Designing a nanobody against a bacterial DUF6985 protein

The target is a bacterial protein containing a DUF6985 domain, and the sequence used here may cover only one domain of it. The binder is a nanobody (VHH) of 118 residues. All structures and outcomes below are computed, not measured, and may be mistaken.

Target sequence: MINELNISIWERAFLLPVEYDCYDDEVITDAQKSAVKMLAMHPEWIVSAKEQVERFCREEVLVDSENNKKDNIFSYIKPDYLFVKRDDHPRVAIMCKYRYDIEHGLAVVFSADGNISVGPQDIIL

Starting nanobody: QVQLQESGGGLVQPGGSLRLSCIASGRTSSILLVGWFRQVPGKERTFVSGIDWDDGDSYYVNSVKGRFTISRDRAKNTVYLQMNSLKPEDTAVYYCAAVLHRSPYRYWGQGTQVTVSS

Residues are numbered sequentially along each chain, not by an antibody scheme. The site includes a helical stretch of the target bearing K37, M38, A40 and M41, followed by H42, P43 and E44. Beside it lie target I2 and the strand residues N6, I7, S8 and A13. Each round makes one or more substitutions in the nanobody and compares the variant with the parent, meaning the best design so far.

Round 1. V99, in CDR3, rests against target M41. Would V99→A make a stronger or a weaker candidate for binding? Result: Weaker, the prediction says. The variant has no reliable placement on the target. Alanine probably leaves too little nonpolar surface to cover the methionine. The starting design remains the parent.

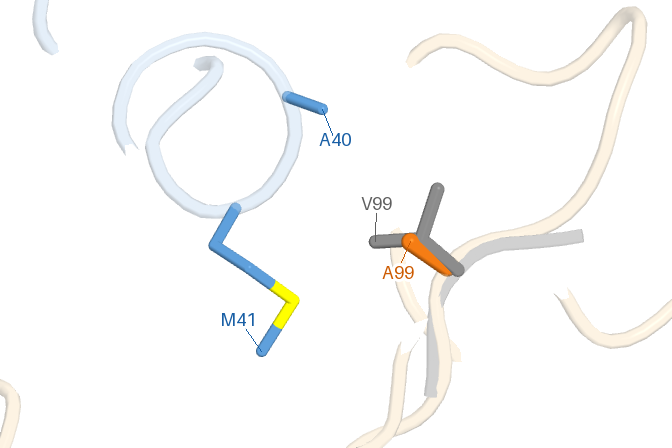
V99→A laid onto the parent's pose, with the old side chain gray, the new one orange, and target A40 and M41 blue. Here and below, any dashes link polar atoms that lie close in one sampled model; the text counts only contacts that most of the models share.

Round 2. Y59, in CDR2, lies against target K37 and M38. Assume Y59→S is introduced: is binding predicted to drop? Result: Yes, it is predicted to drop, and the parent stays. No convincing complex emerges. A tyrosine ring offers a broad face to the long side chains of lysine and methionine, which serine is likely too small to replace.

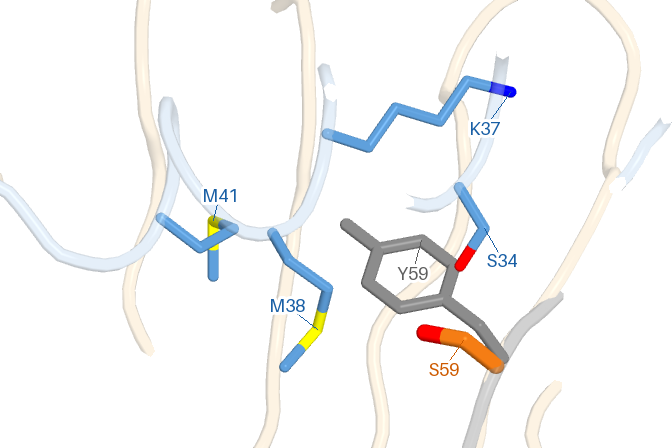
Y59→S laid onto the parent's pose, beside target S34, K37, M38 and M41.

Round 3. In CDR2, D52 forms a salt bridge with target K37, and Y59 covers target K37 and M38. P104, in CDR3, sits against target N6, I7, S8 and A13. Is D52→Y + Y59→L + P104→W a help, a hindrance or neither? Result: A predicted hindrance, so it is dropped. The binding arrangement becomes uncertain. The lost charge, the lost ring at 59 and the added bulk beside the strands are all suspects.

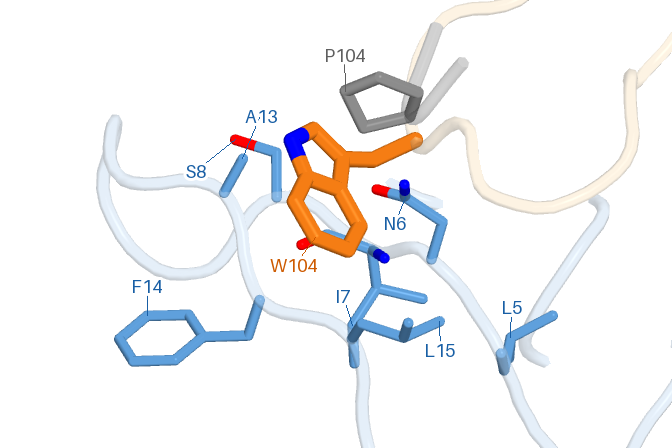
P104→W laid onto the parent's pose, near target N6, I7, S8 and A13.

Round 4. R106, in CDR3, hydrogen-bonds to the backbone of target M41, leans on P43 and forms a salt bridge with E44. R106→Y: keep or toss? Result: Toss; modelled binding worsens. The variant finds no dependable position. Tyrosine can donate a hydrogen bond but has no positive charge, so the lost pairing with target E44 may be the cost.

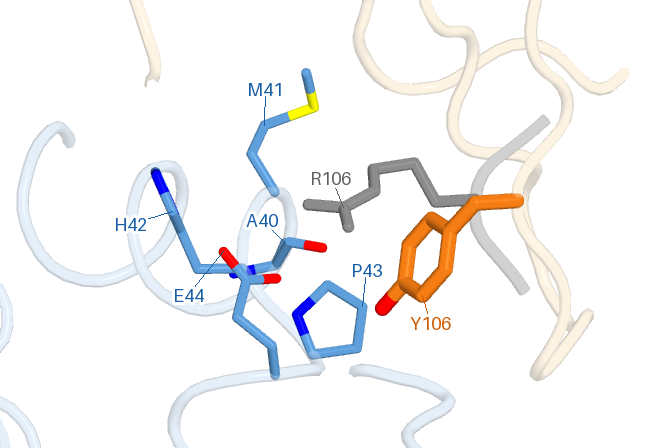
R106→Y laid onto the parent's pose, near target M41, P43 and E44.

Round 5. The same R106 contacts target M41, P43 and E44. What is the predicted effect of R106→F on binding? Result: Decline. The placement is again doubtful, and the parent is retained. A ring could suit the target's proline, but phenylalanine supplies neither the hydrogen bond nor the charge that this parent seems to need.

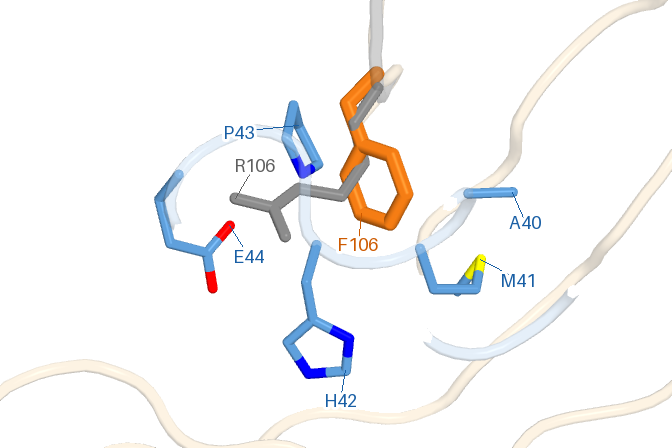
R106→F laid onto the parent's pose, near target M41, P43 and E44.

Round 6. V99 in CDR3 touches target M41. Does the V99→L variant bind less or more avidly than the parent? Result: Less avidly, by prediction, so valine stays. The complex cannot be placed with confidence. Since both a smaller and a larger nonpolar residue fare worse, shape appears to matter here as well as hydrophobicity.

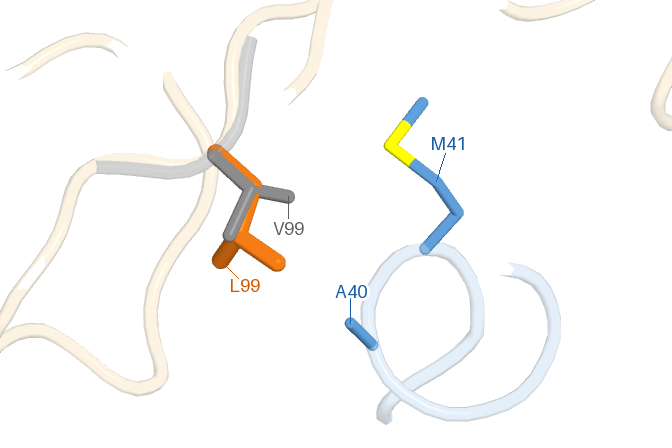
V99→L laid onto the parent's pose, beside target A40 and M41.

Round 7. L33, in CDR1, nestles against target K37 and M41. Would L33→F make a stronger or a weaker candidate? Result: Weaker, it is predicted, and leucine is kept. No trustworthy arrangement is found. The wider, rigid ring may fit poorly against the helix.

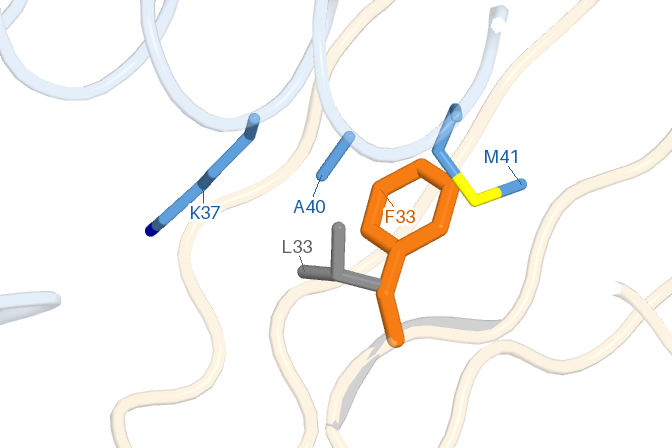
L33→F laid onto the parent's pose, beside target K37, A40 and M41.

Round 8. A97, at the base of CDR3, only grazes target M41. Assume A97→R is introduced: is binding predicted to drop? Result: No, it is predicted to rise greatly, and this variant becomes the parent. R97 hydrogen-bonds to the backbone of target M41, lies against P43 and forms a salt bridge with E44. Binder R106 gives up its bonds to M41 and E44 and reaches the backbone of target N6 instead. Binder F37 also gains contact with target H42, and V99 with target A40, while D52 loses some close contact with target K37. Arginine seems better placed at 97 to serve the end of the helix, where backbone carbonyls and a glutamate welcome a positively charged hydrogen-bond donor.

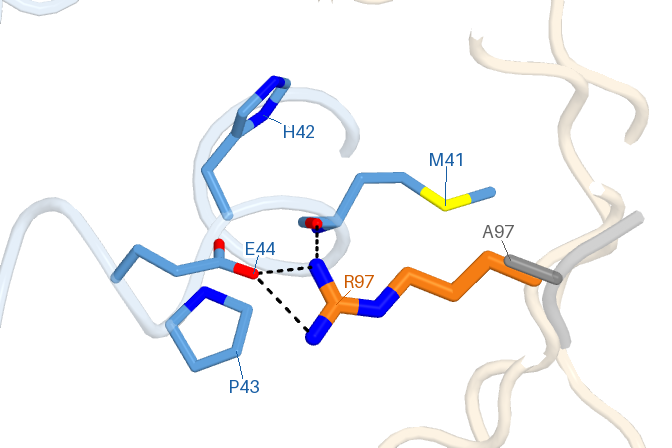
A97→R beside target M41, H42, P43 and E44.

Round 9. L33 touches target K37 and M41, D57 in CDR2 forms a salt bridge with target K37, and R97 engages target M41, P43 and E44. What is the verdict on L33→Q + D57→E + R97→D? Result: A severe hindrance in the prediction, so the parent stands. No credible complex remains. Aspartate at 97 would likely repel target E44, though the other substitutions may share the blame.

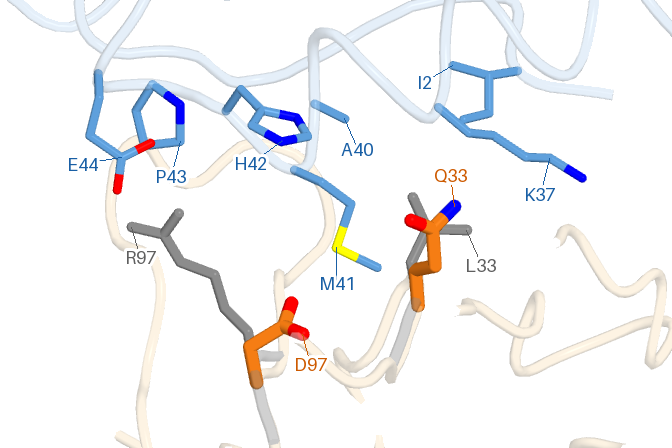
L33→Q and R97→D laid onto the parent's pose, near target K37, M41, P43 and E44.

Round 10. R102, in CDR3, makes only glancing contact with target N6. R102→G: keep or toss? Result: Keep; predicted binding improves, giving a new parent. Glycine is just as marginal to target N6, and binder P104 loses its contact with that residue. The contacts do not explain the gain, although shedding a long, little-used side chain may let the loop settle.

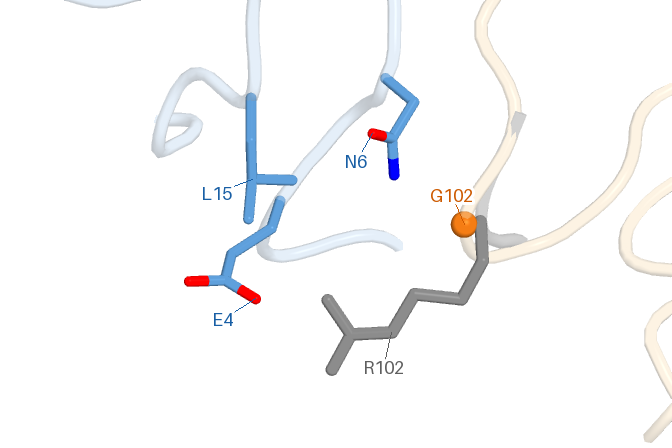
R102→G near target E4, N6 and L15.

Round 11. L33 rests on target K37 and M41, G35 in CDR1 brushes target M41, and S103 in CDR3 brushes target N6. What is predicted for binding with L33→N + G35→Y + S103→I? Result: Decline, and a steep one, so none is carried forward. The variant has no clear position on the target. Asparagine removes nonpolar cover from target M41 and tyrosine may crowd it, but the effects cannot be separated.

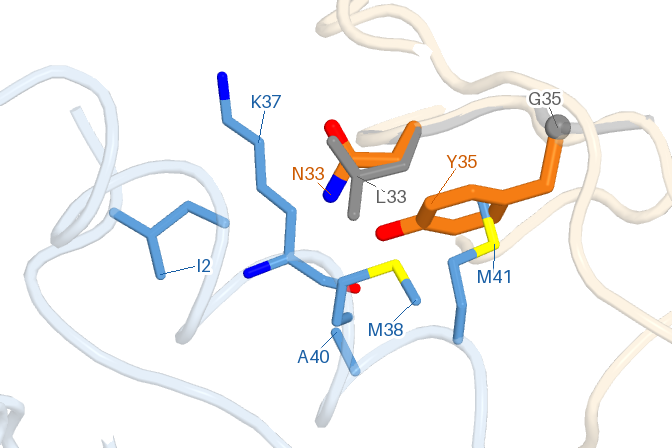
L33→N and G35→Y laid onto the parent's pose, near target K37, M38, A40 and M41.

Round 12. R106 now hydrogen-bonds to the backbone of target N6 and A40 and lies against P43. Does the R106→S variant bind less or more avidly? Result: Far less avidly, as modelled, and it is set aside. Serine holds no steady contact with the target. Binder L32 leaves target I2, D52 loses its salt bridge to target K37, and P104 leaves target I7. New contacts, including a backbone hydrogen bond between binder G102 and target N6, apparently do not compensate. Losing all grip at 106 may let the nanobody shift.

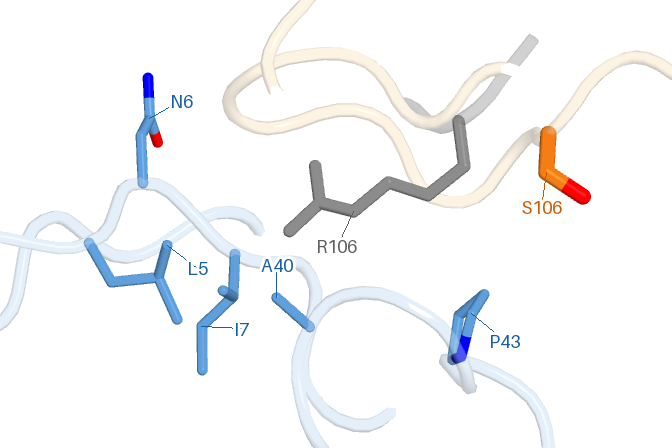
R106→S near target N6, A40 and P43.

Round 13. V34, in CDR1, scarcely meets target M41. Would V34→M make a stronger or a weaker candidate? Result: Much weaker, according to the prediction, so valine stays. Methionine hardly meets target M41 either, and binder P104 regains target N6, so the contacts leave the loss unexplained. This position usually faces the nanobody's core, where a longer side chain might disturb the loops.

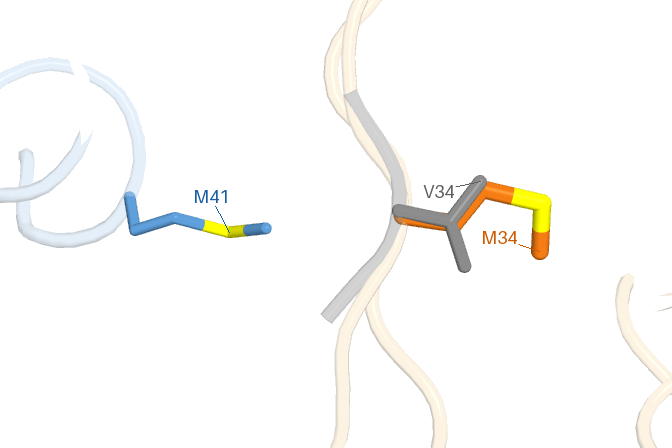
V34→M near target M41.

Round 14. In CDR3, G102 skims target N6, P104 lies against target I7, S8 and A13, and R106 contacts target N6, A40 and P43. Assume G102→A + P104→A + R106→T is introduced: is binding predicted to drop? Result: No, it is predicted to rise, and all three pass into the new parent. A102 remains peripheral, while A104 keeps the strand contacts and adds target N6. T106 gives up the backbone hydrogen bonds but stays against target P43, which serine did not, perhaps thanks to its extra methyl group. Binder R97 and framework residue F47 both close onto target M41. The loop may simply fit more snugly, and no single substitution can be credited.

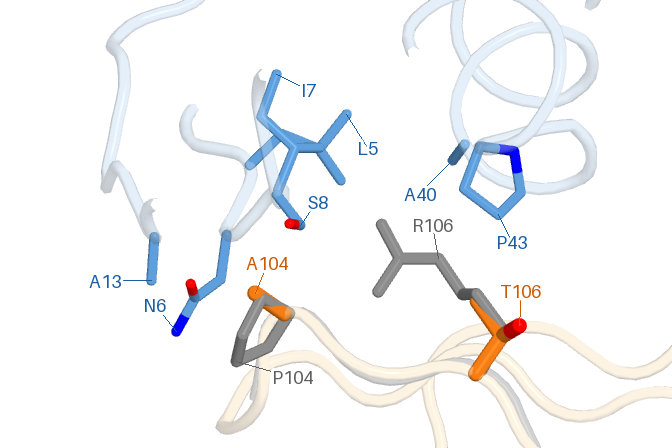
P104→A and R106→T near target N6, I7, S8, A13, A40 and P43.

Round 15. S103, in CDR3, lightly touches target N6. Is S103→R a help, a hindrance or neither? Result: A large predicted hindrance, and the parent is unchanged. Arginine makes no firmer contact. Binder H101 gains a hydrogen bond to target N6 through its backbone, but L32, R97 and A104 lose their close fit against target I2, M41 and A13, respectively. The long side chain probably displaces the loop.

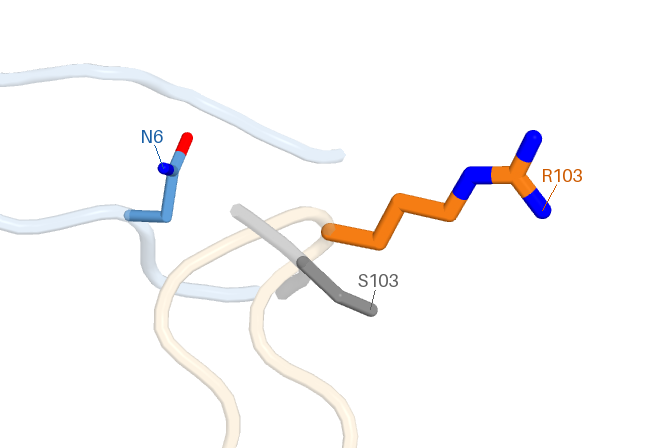
S103→R near target N6.

Round 16. D52 and D57 both form salt bridges with target K37, and S103 sits at the fringe of target N6. D52→S + D57→Y + S103→W: keep or toss? Result: Toss; computed binding worsens. Y57 hydrogen-bonds to target D30 and lies along K33 and K37, and W103 reaches target A13. However, S52 hardly meets target K37, and the salt bridges are gone. Binder A104 loses target N6 and S8. As in round 15, H101 bonds to target N6 while L32 leaves target I2. The new contacts likely fail to repay the lost charge pairing and the shifted loop.

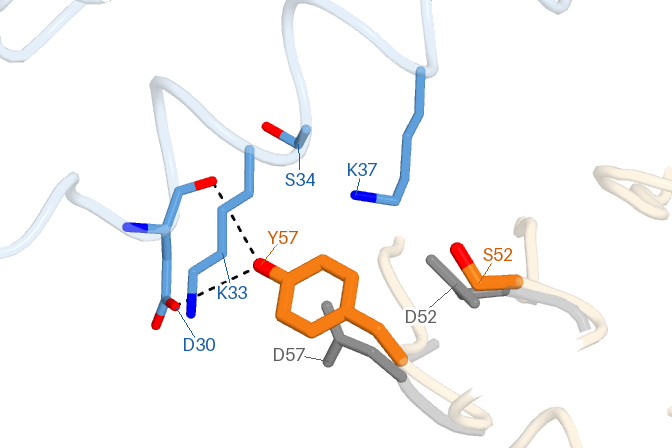
D57→Y and D52→S beside target D30, K33, S34 and K37.

Round 17. L33 covers target K37 and M41, D52 pairs with target K37, and R97 holds target M41, P43 and E44. What is the predicted consequence of L33→R + D52→E + R97→L? Result: Decline, by a wide margin, so the parent is kept. The complex has no convincing arrangement. Leucine cannot make the polar bonds of R97, and arginine at 33 brings positive charge near target K37. Either could contribute, as could the longer acid at 52.

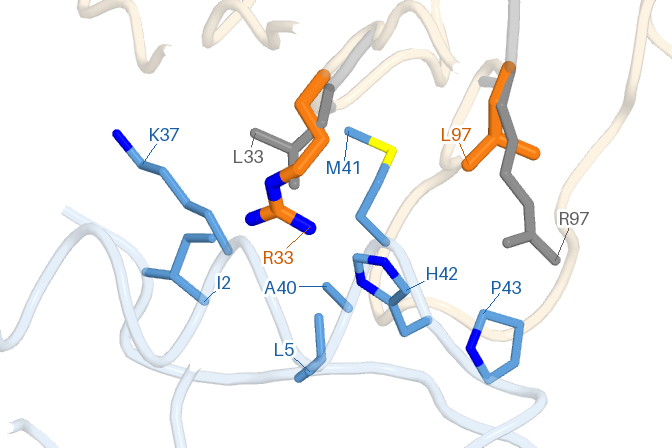
L33→R and R97→L laid onto the parent's pose, near target K37, A40, M41 and P43.

Round 18. V99 now fits against both target A40 and M41. Does the V99→L variant bind less or more avidly than this parent? Result: Less avidly, the prediction indicates, and it is not adopted. Leucine keeps target A40 but loses M41, and binder F47 also comes away from M41. As in round 6, the longer side chain seems to fit less well than valine.

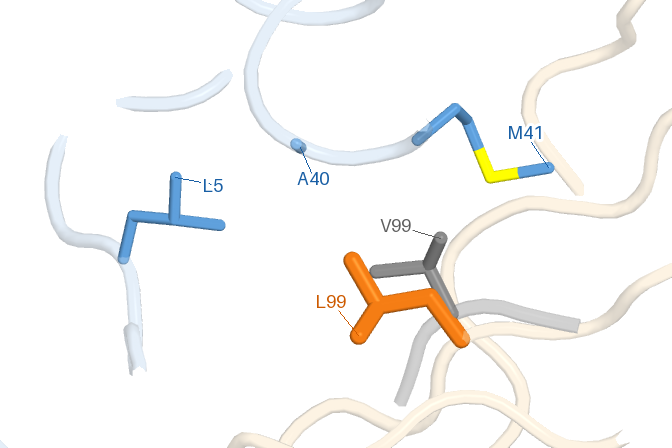
V99→L beside target L5, A40 and M41.

The best design overall is the parent from round 14, which differs from the start by A97→R + R102→A + P104→A + R106→T. Its interface is modelled with confidence, and it is predicted to bind far better than the starting nanobody.

Final nanobody: QVQLQESGGGLVQPGGSLRLSCIASGRTSSILLVGWFRQVPGKERTFVSGIDWDDGDSYYVNSVKGRFTISRDRAKNTVYLQMNSLKPEDTAVYYCRAVLHASAYTYWGQGTQVTVSS

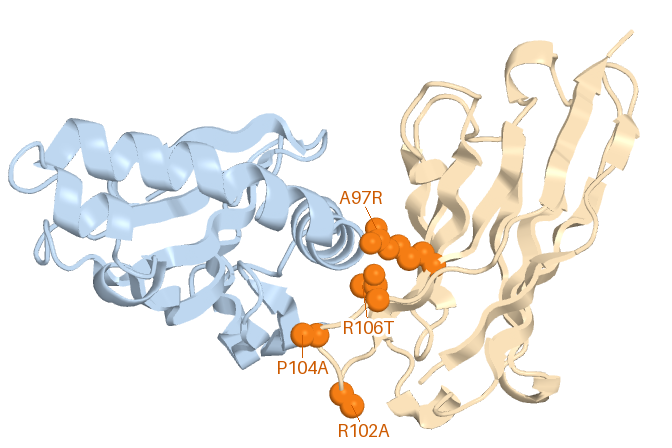
The whole final complex, with the target pale blue, the nanobody pale orange, and side chains that differ from the start as orange spheres.

What does this target want from a binder? The predictions favor a close nonpolar fit around target M41, supplied by binder L33, V99 and the framework residues F37 and F47. Valine does better at 99 than alanine or leucine, and leucine does better at 33 than phenylalanine. The clearest gain comes from arginine at 97, which bonds to the backbone of target M41 and pairs with E44. Target K37 is met by the acidic D52 and D57 and by the ring of Y59, which also covers target M38. The case for those acids is less firm, since they change only in combinations.

Along the target's strands, the predictions favor small CDR3 residues: glycine or alanine at 102, serine at 103 and alanine at 104. With R97 present, position 106 appears to need a side chain that stays against target P43, as arginine and threonine do in their respective designs and serine does not. The predictions disfavor bulk at 103, methionine at 34, and combinations that strip the positive charge from 97 or the nonpolar side chain from 33.